# Minibinder variants against a Sphingobacterium DUF4352 protein

The target is a DUF4352 domain-containing protein from Sphingobacterium.

Target sequence: MKKVLCGLSFILFTHLAFAQEIDTTAILVDEIQVDIKQVGLSAKGDTATVDLFLISYQRNPREFKLNTYATQVGDSKGNYHLYDSMKMGKVLVLLADRQNYLHYFMEEDVPVPLQIKVATWTKDRGKPTYLKLVFEDSKEEGKYLEKIVQL

Starting binder, the first template: QRSFRLLSPEEAPPFIEEQVRLLQEYRRRQGPDPEVIEEFAASVRMYLPQEAREEFDRLVKERLAAQ

Co-folded model of the target and the binder:
Amino acid sequence: MKKVLCGLSFILFTHLAFAQEIDTTAILVDEIQVDIKQVGLSAKGDTATVDLFLISYQRNPREFKLNTYATQVGDSKGNYHLYDSMKMGKVLVLLADRQNYLHYFMEEDVPVPLQIKVATWTKDRGKPTYLKLVFEDSKEEGKYLEKIVQL
Amino acid sequence: QRSFRLLSPEEAPPFIEEQVRLLQEYRRRQGPDPEVIEEFAASVRMYLPQEAREEFDRLVKERLAAQ
């Protein structure tokens, strides 16, 4: 029993070390936390939906500028796809709107819903598996940052 | 840690192919819009070292040229 506990402790310790090293909270990009709310497909499998919360930990309110073309949804085969719609809070951007940015004013520690839909999904793509989230650095205009979110 | 870095020479070619495919899909669905194509391309160039940028620009011209 104690040898088994020691073995389990070693494996658990190793897993805890890896978990701490890859904790997304510890590696926030520009003080943005990403929480996955829901990821799924429509009944017909023709629309993928990614629902997230974005949370800014910057002490002062900030403008969040999402790069809509570079922000892309990855399928289970590792291929990325453009959105059909993005909604952050009440701000809606459609691919047809031809806007490369979505702008949103974020308050410290206030979760903001972000929903991305891909209406040209096919069942052979599997579930949405990755999100390449790309947004402007709050500290350096014109510089973009990327976070790969595993869904 | 920095969340963004330039792609290596090994990483750039498959990334370029993927982004050109997405840009072709955009054009197919929404029609050619020079300003959108330029903004999309600018977003792609953020990832690319200088020598890969020239290859990307050439592929965009070749595959997205309006006839």

All structures are modeled, and every effect on binding is an estimate that no experiment has tested.

## 1. E25->N

The swap E25->N modifies the binder's first helix, and predicted affinity falls sharply. E25 only grazes the target's T120, yet with asparagine in its place the binder cannot be positioned reliably. So slight a contact does not explain the loss. Asparagine is a poor helix former, so the cost may lie in the binder's own structure. The starting design remains the template.

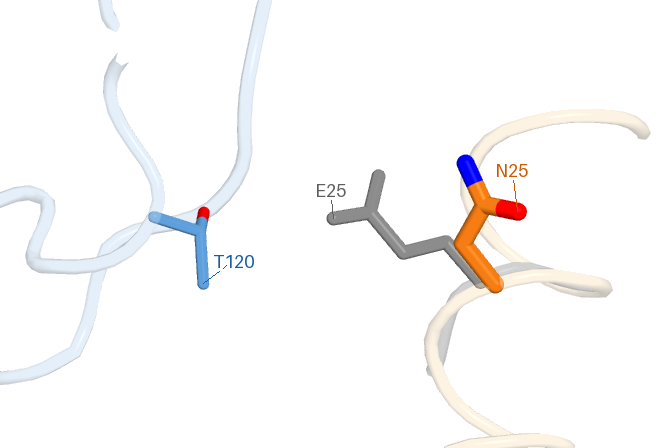
E25->N near target T120, overlaid on the template's pose, with the old side chain gray, the new one orange and the target blue. Dashes in these pictures mark polar contacts in a single prediction; the description keeps to bonds found in a majority of the models.

## 2. E18->Q

Computationally, the candidate carrying E18->Q binds more favorably than the template. In the first helix, E18 rests against the target's Y80 and hydrogen bonds to its backbone. Q18 keeps these interactions and also packs against target N79, forming a hydrogen bond with it. Glutamine has the reach of glutamate, but its neutral amide can donate hydrogen bonds as well as accept them, which probably suits this strand better. The candidate becomes the template.

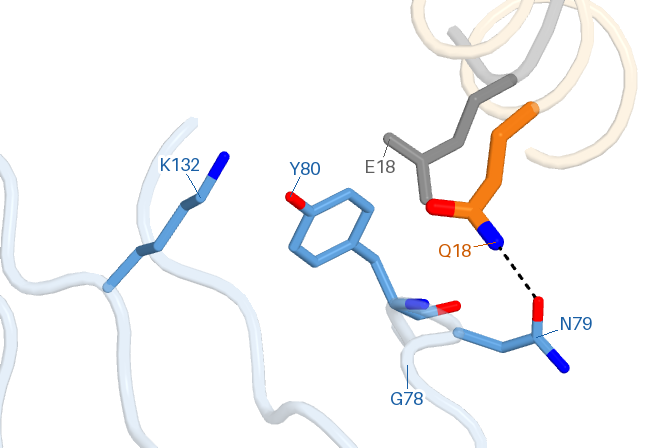
E18->Q with target G78, N79, Y80 and K132.

## 3. R29->N

Carrying R29->N, the candidate is predicted to be a far weaker binder than the template. R29, late in the first helix, forms a salt bridge with the target's D84, whereas the variant has no dependable bound arrangement. Asparagine lacks both the charge and the length for that pairing, and it may also weaken the helix. R29 stays.

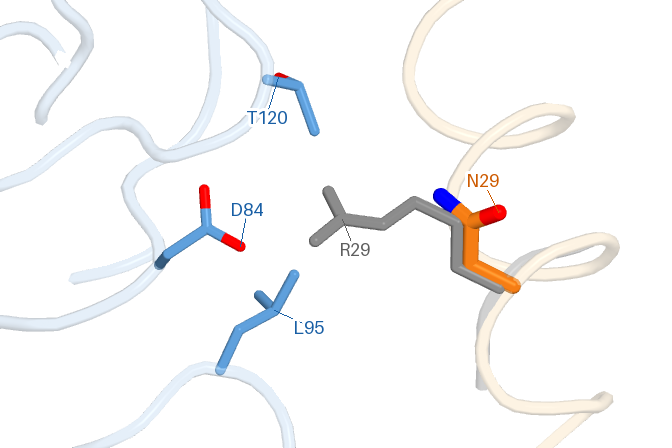
R29->N overlaid on the template's pose, with target D84, L95 and T120.

## 4. D33->Q

Should D33->Q be made, recognition of the target is expected to deteriorate. D33 sits in the loop between the binder's helices, where it lies against the target's R98 and forms a salt bridge with it. Q33 still touches R98 but loses the charge pairing, and binder L22 loses its packing against target L82. Fitting a longer side chain into the loop may shift the binder on the target. The swap is dropped.

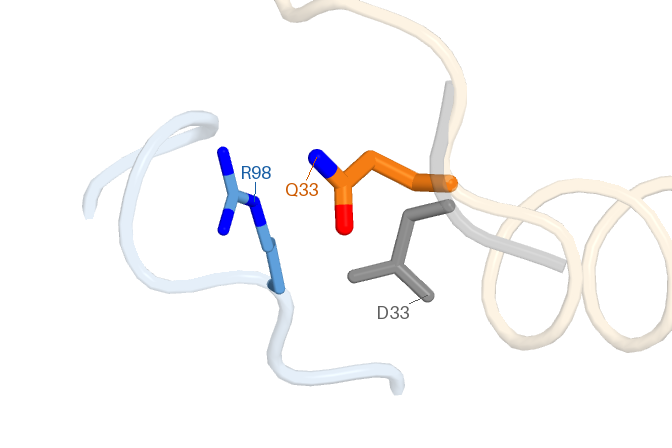
D33->Q beside target R98.

## 5. F4->Y and Q18->F

With F4->Y and Q18->F together, the predicted verdict on binding is much worse. In the template, F4 in the N-terminal loop nestles against the target's V134, Y144, L145 and E146, while Q18 hydrogen bonds to target N79 and the Y80 backbone. The candidate yields no trustworthy complex. Phenylalanine cannot make glutamine's side-chain hydrogen bonds, and tyrosine's hydroxyl may fit poorly at position 4, but the effects cannot be separated here. Neither swap is kept.

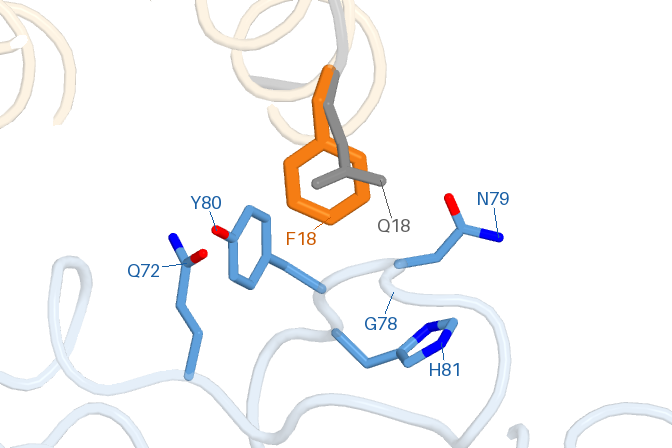
Q18->F overlaid on the template's pose, with target Q72, G78, N79, Y80 and H81.

## 6. Q18->L

The note on Q18->L reads: predicted to be a far worse binder. Leucine is close to glutamine in size and suits a helix, but its side chain cannot hydrogen bond to the target's N79 or Y80 backbone. No convincing binding mode emerges. Since this swap is made alone, it suggests that position 18 depends on polar chemistry. The template keeps Q18.

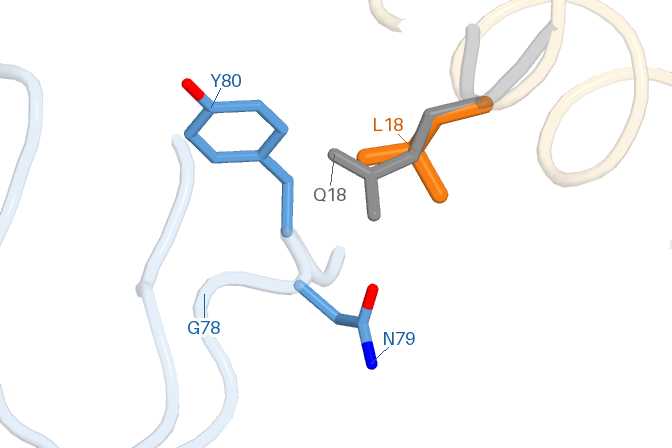
Q18->L overlaid on the template's pose, with target G78, N79 and Y80.

## 7. R5->P

R5->P alters the binder's N-terminal loop, and modeled affinity rises. R5 has no lasting contact with the target, while P5 lies against target E146. Proline restricts the backbone and may also steady the neighboring binder residue F4 on its patch. The gain comes even though binder Q18 stops packing against target N79. This candidate is the new template.

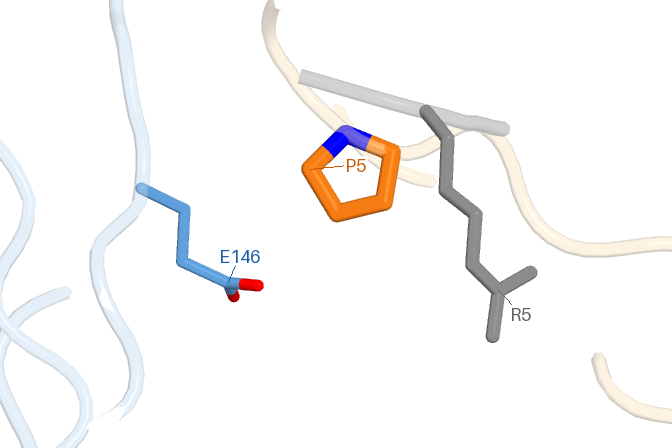
R5->P beside target E146.

## 8. Q19->V and E39->F

In the computed comparison, the candidate with Q19->V and E39->F binds far less favorably than the template. Q19 in the first helix hydrogen bonds to the target's Q72. E39 in the second helix meets target Y69 and N100, with a hydrogen bond to the latter. After the swaps, the binder's placement is uncertain. Lost hydrogen bonding, valine's low helix preference or crowding by phenylalanine could each contribute. Both swaps are discarded.

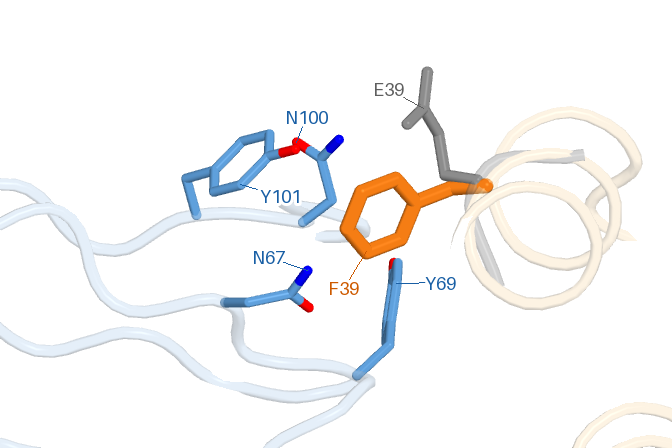
E39->F overlaid on the template's pose, with target N67, Y69, N100 and Y101.

## 9. Y26->L

With Y26->L, the candidate is expected to bind more strongly than the template. Y26 in the first helix leans on the target's L95, and L26 reaches target L82 as well. A compact aliphatic side chain plausibly fits between these leucines better than a phenol ring does.

Other contacts shift too. Binder Q30 leaves target A96, meets R98 and hydrogen bonds to the L95 backbone. Binder Q18 regains its packing against target N79, while binder V36 loses touch with target Y69. L26 joins the template.

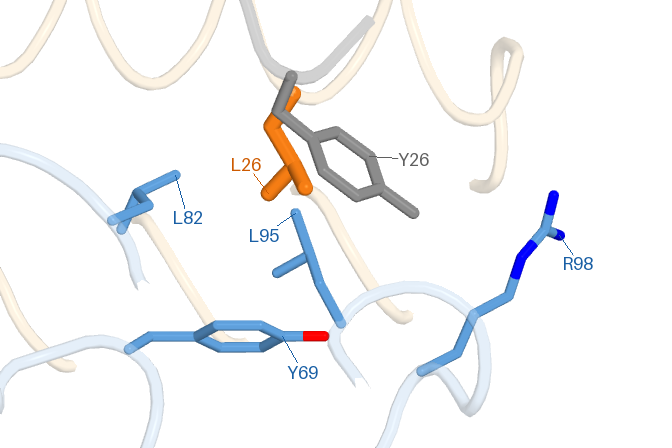
Y26->L among target Y69, L82, L95 and R98.

## 10. D33->N

If D33->N is made, predicted recognition continues essentially unaltered. The salt bridge to the target's R98 gives way to a glancing contact, and binder Q18 gains a hydrogen bond to the backbone of target G78. Asparagine removes the charge just as glutamine does in candidate 4, so charge loss alone seems insufficient to explain that earlier decline. Side-chain length may matter more, although the templates differ. D33 is retained.

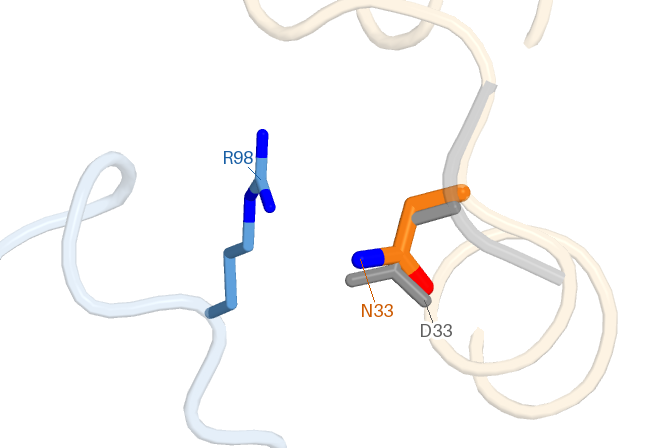
D33->N beside target R98.

## 11. Q1->E

For Q1->E, the computed binding verdict is steady. Neither residue at the binder's N-terminus holds a contact with the target, which probably explains why the added charge matters little. The hydrogen bond from binder Q18 to the target's G78 backbone appears here too, with no evident benefit. The template is unchanged.

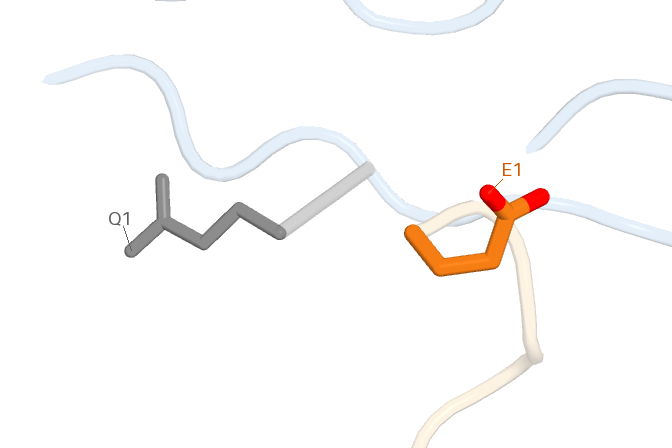
Q1->E, with the template overlaid on the candidate's pose and no target residue near enough to draw.

## 12. I37->E and E39->A

Together, I37->E and E39->A give what is predicted to be a better binder. Both lie in the second helix, where position 37 has no stable target contact before or after. A39 gives up the hydrogen bond to target N100 but still fits against Y69 and N100. Binder V36 returns to target Y69, while binder L22 loses its packing against target L82. Binder Q30 loses its hydrogen bond to the target's L95 backbone and its packing against R98.

Small, helix-favoring alanine may let the helix settle against the target, and glutamate may suit position 37 if it faces solvent. Neither swap is tested alone, so the credit belongs to the pair. Both enter the template.

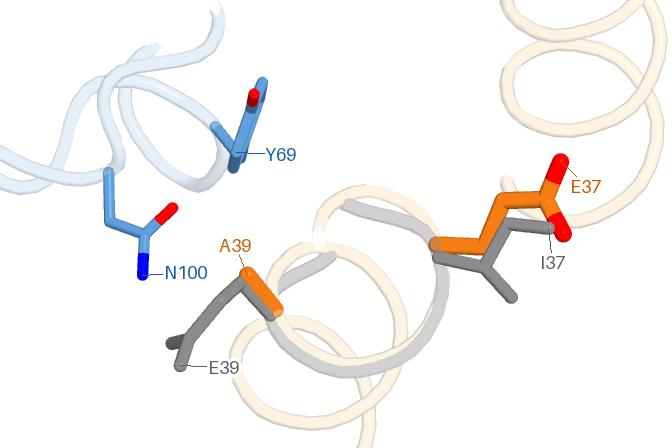
E39->A and I37->E with target Y69 and N100.

## 13. R21->Q

The binder's first helix is modified through R21->Q, and its predicted affinity holds steady. In this template R21 only brushes the target's N79, and Q21 makes no persistent contact, so there is apparently little to lose. The swap is not carried forward.

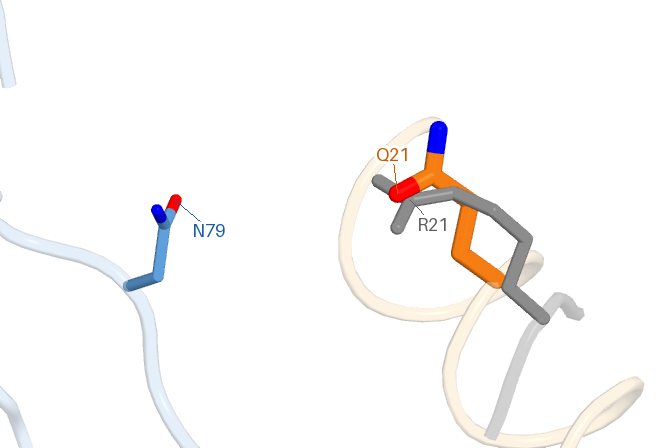
R21->Q near target N79.

## 14. R21->S

Computationally, the candidate carrying R21->S binds comparably to the template. Serine likewise gives up the faint contact with target N79. That a much smaller side chain is also tolerated suggests position 21 contributes little to this interface. R21 stays in place.

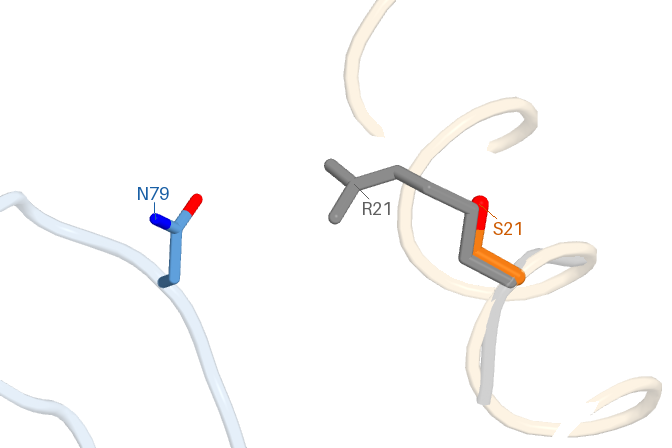
R21->S near target N79.

## 15. Q30->V and D33->N

Carrying Q30->V and D33->N, the candidate is expected to bind about as well as the template. At the end of the first helix, V30 preserves Q30's contact with target L95 and adds packing against R98. The hydrogen bond to R98 survives, as it comes from the binder's backbone.

N33 again loses the salt bridge to target R98. Elsewhere, binder L22 and L26 pick up target L82 and Y69 respectively, and binder Q18 hydrogen bonds to the target's Y80 backbone. These additions bring no clear net gain, and neither swap is adopted.

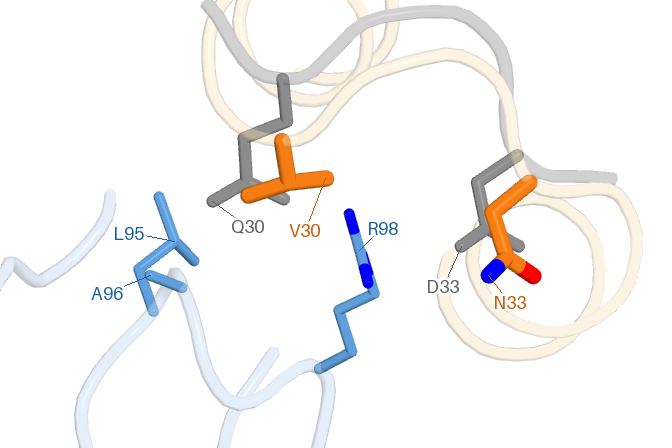
Q30->V and D33->N with target L95, A96 and R98.

## 16. L22->I

Should L22->I be made, modeled recognition stays about the same. In the template's first helix, L22 only skims the target's Q72, Y80, H81 and L82, whereas I22 sits more firmly against Y80 and L82. Binder L26 also meets target L82, and binder Q18 hydrogen bonds to the target's Y80 backbone. The contacts do not explain the lack of improvement. The template keeps L22.

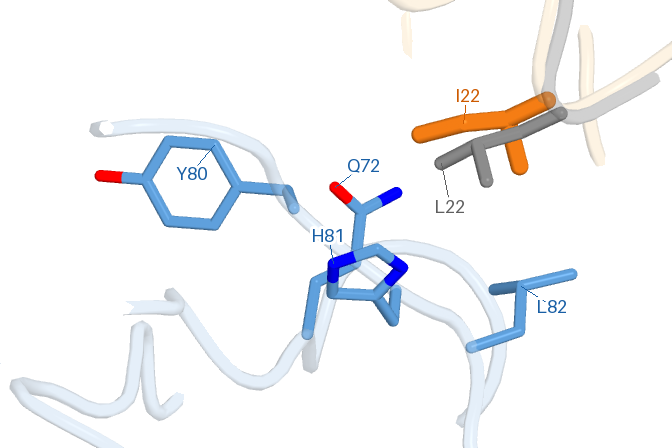
L22->I with target Q72, Y80, H81 and L82.

## Final design and target preferences

The best design is candidate 12, which carries R5->P, E18->Q, Y26->L, I37->E and E39->A. It is predicted to bind far better than the starting design, and its interface is modeled with confidence.

Final binder: QRSFPLLSPEEAPPFIEQQVRLLQELRRRQGPDPEVEEAFAASVRMYLPQEAREEFDRLVKERLAAQ

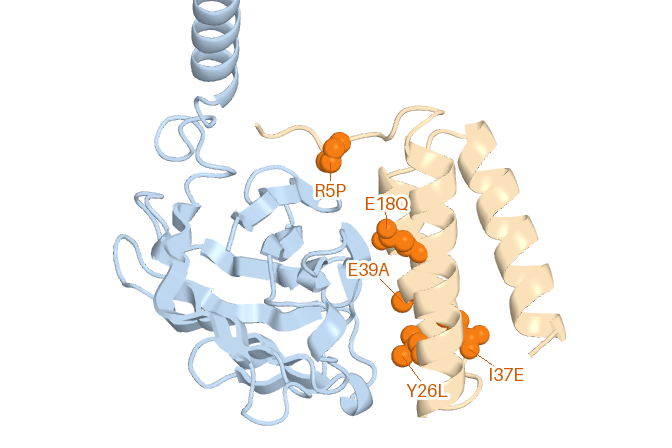
The whole final complex, with the target pale blue, the binder pale orange and side chains that differ from the start as orange spheres.

The predictions favor a first helix that combines specific polar contacts with compact hydrophobic packing. Glutamine suits position 18, where it hydrogen bonds to target N79 and the G78 backbone. Leucine suits position 26, against target L95, and arginine at 29 pairs with target D84. Binder Q19 hydrogen bonds to target Q72, though its importance is not isolated.

In the N-terminal loop, proline is favored at position 5, beside F4 on the target's V134 and Y144 to E146. In the second helix, A39 is favored in combination with E37. Binder V36, A39 and F40 gather around target Y69, while binder S43, M46 and Y47 meet target A70, Y144 and E146 respectively. Of these second-helix contacts, only position 39 is varied.

Position 33 appears to prefer a short polar side chain near target R98, and positions 1, 21, 22 and 30 tolerate the swaps tried. The predictions argue against a hydrophobic residue at 18, asparagine at 25 or 29, glutamine at 33, and the pairing of V19 with F39.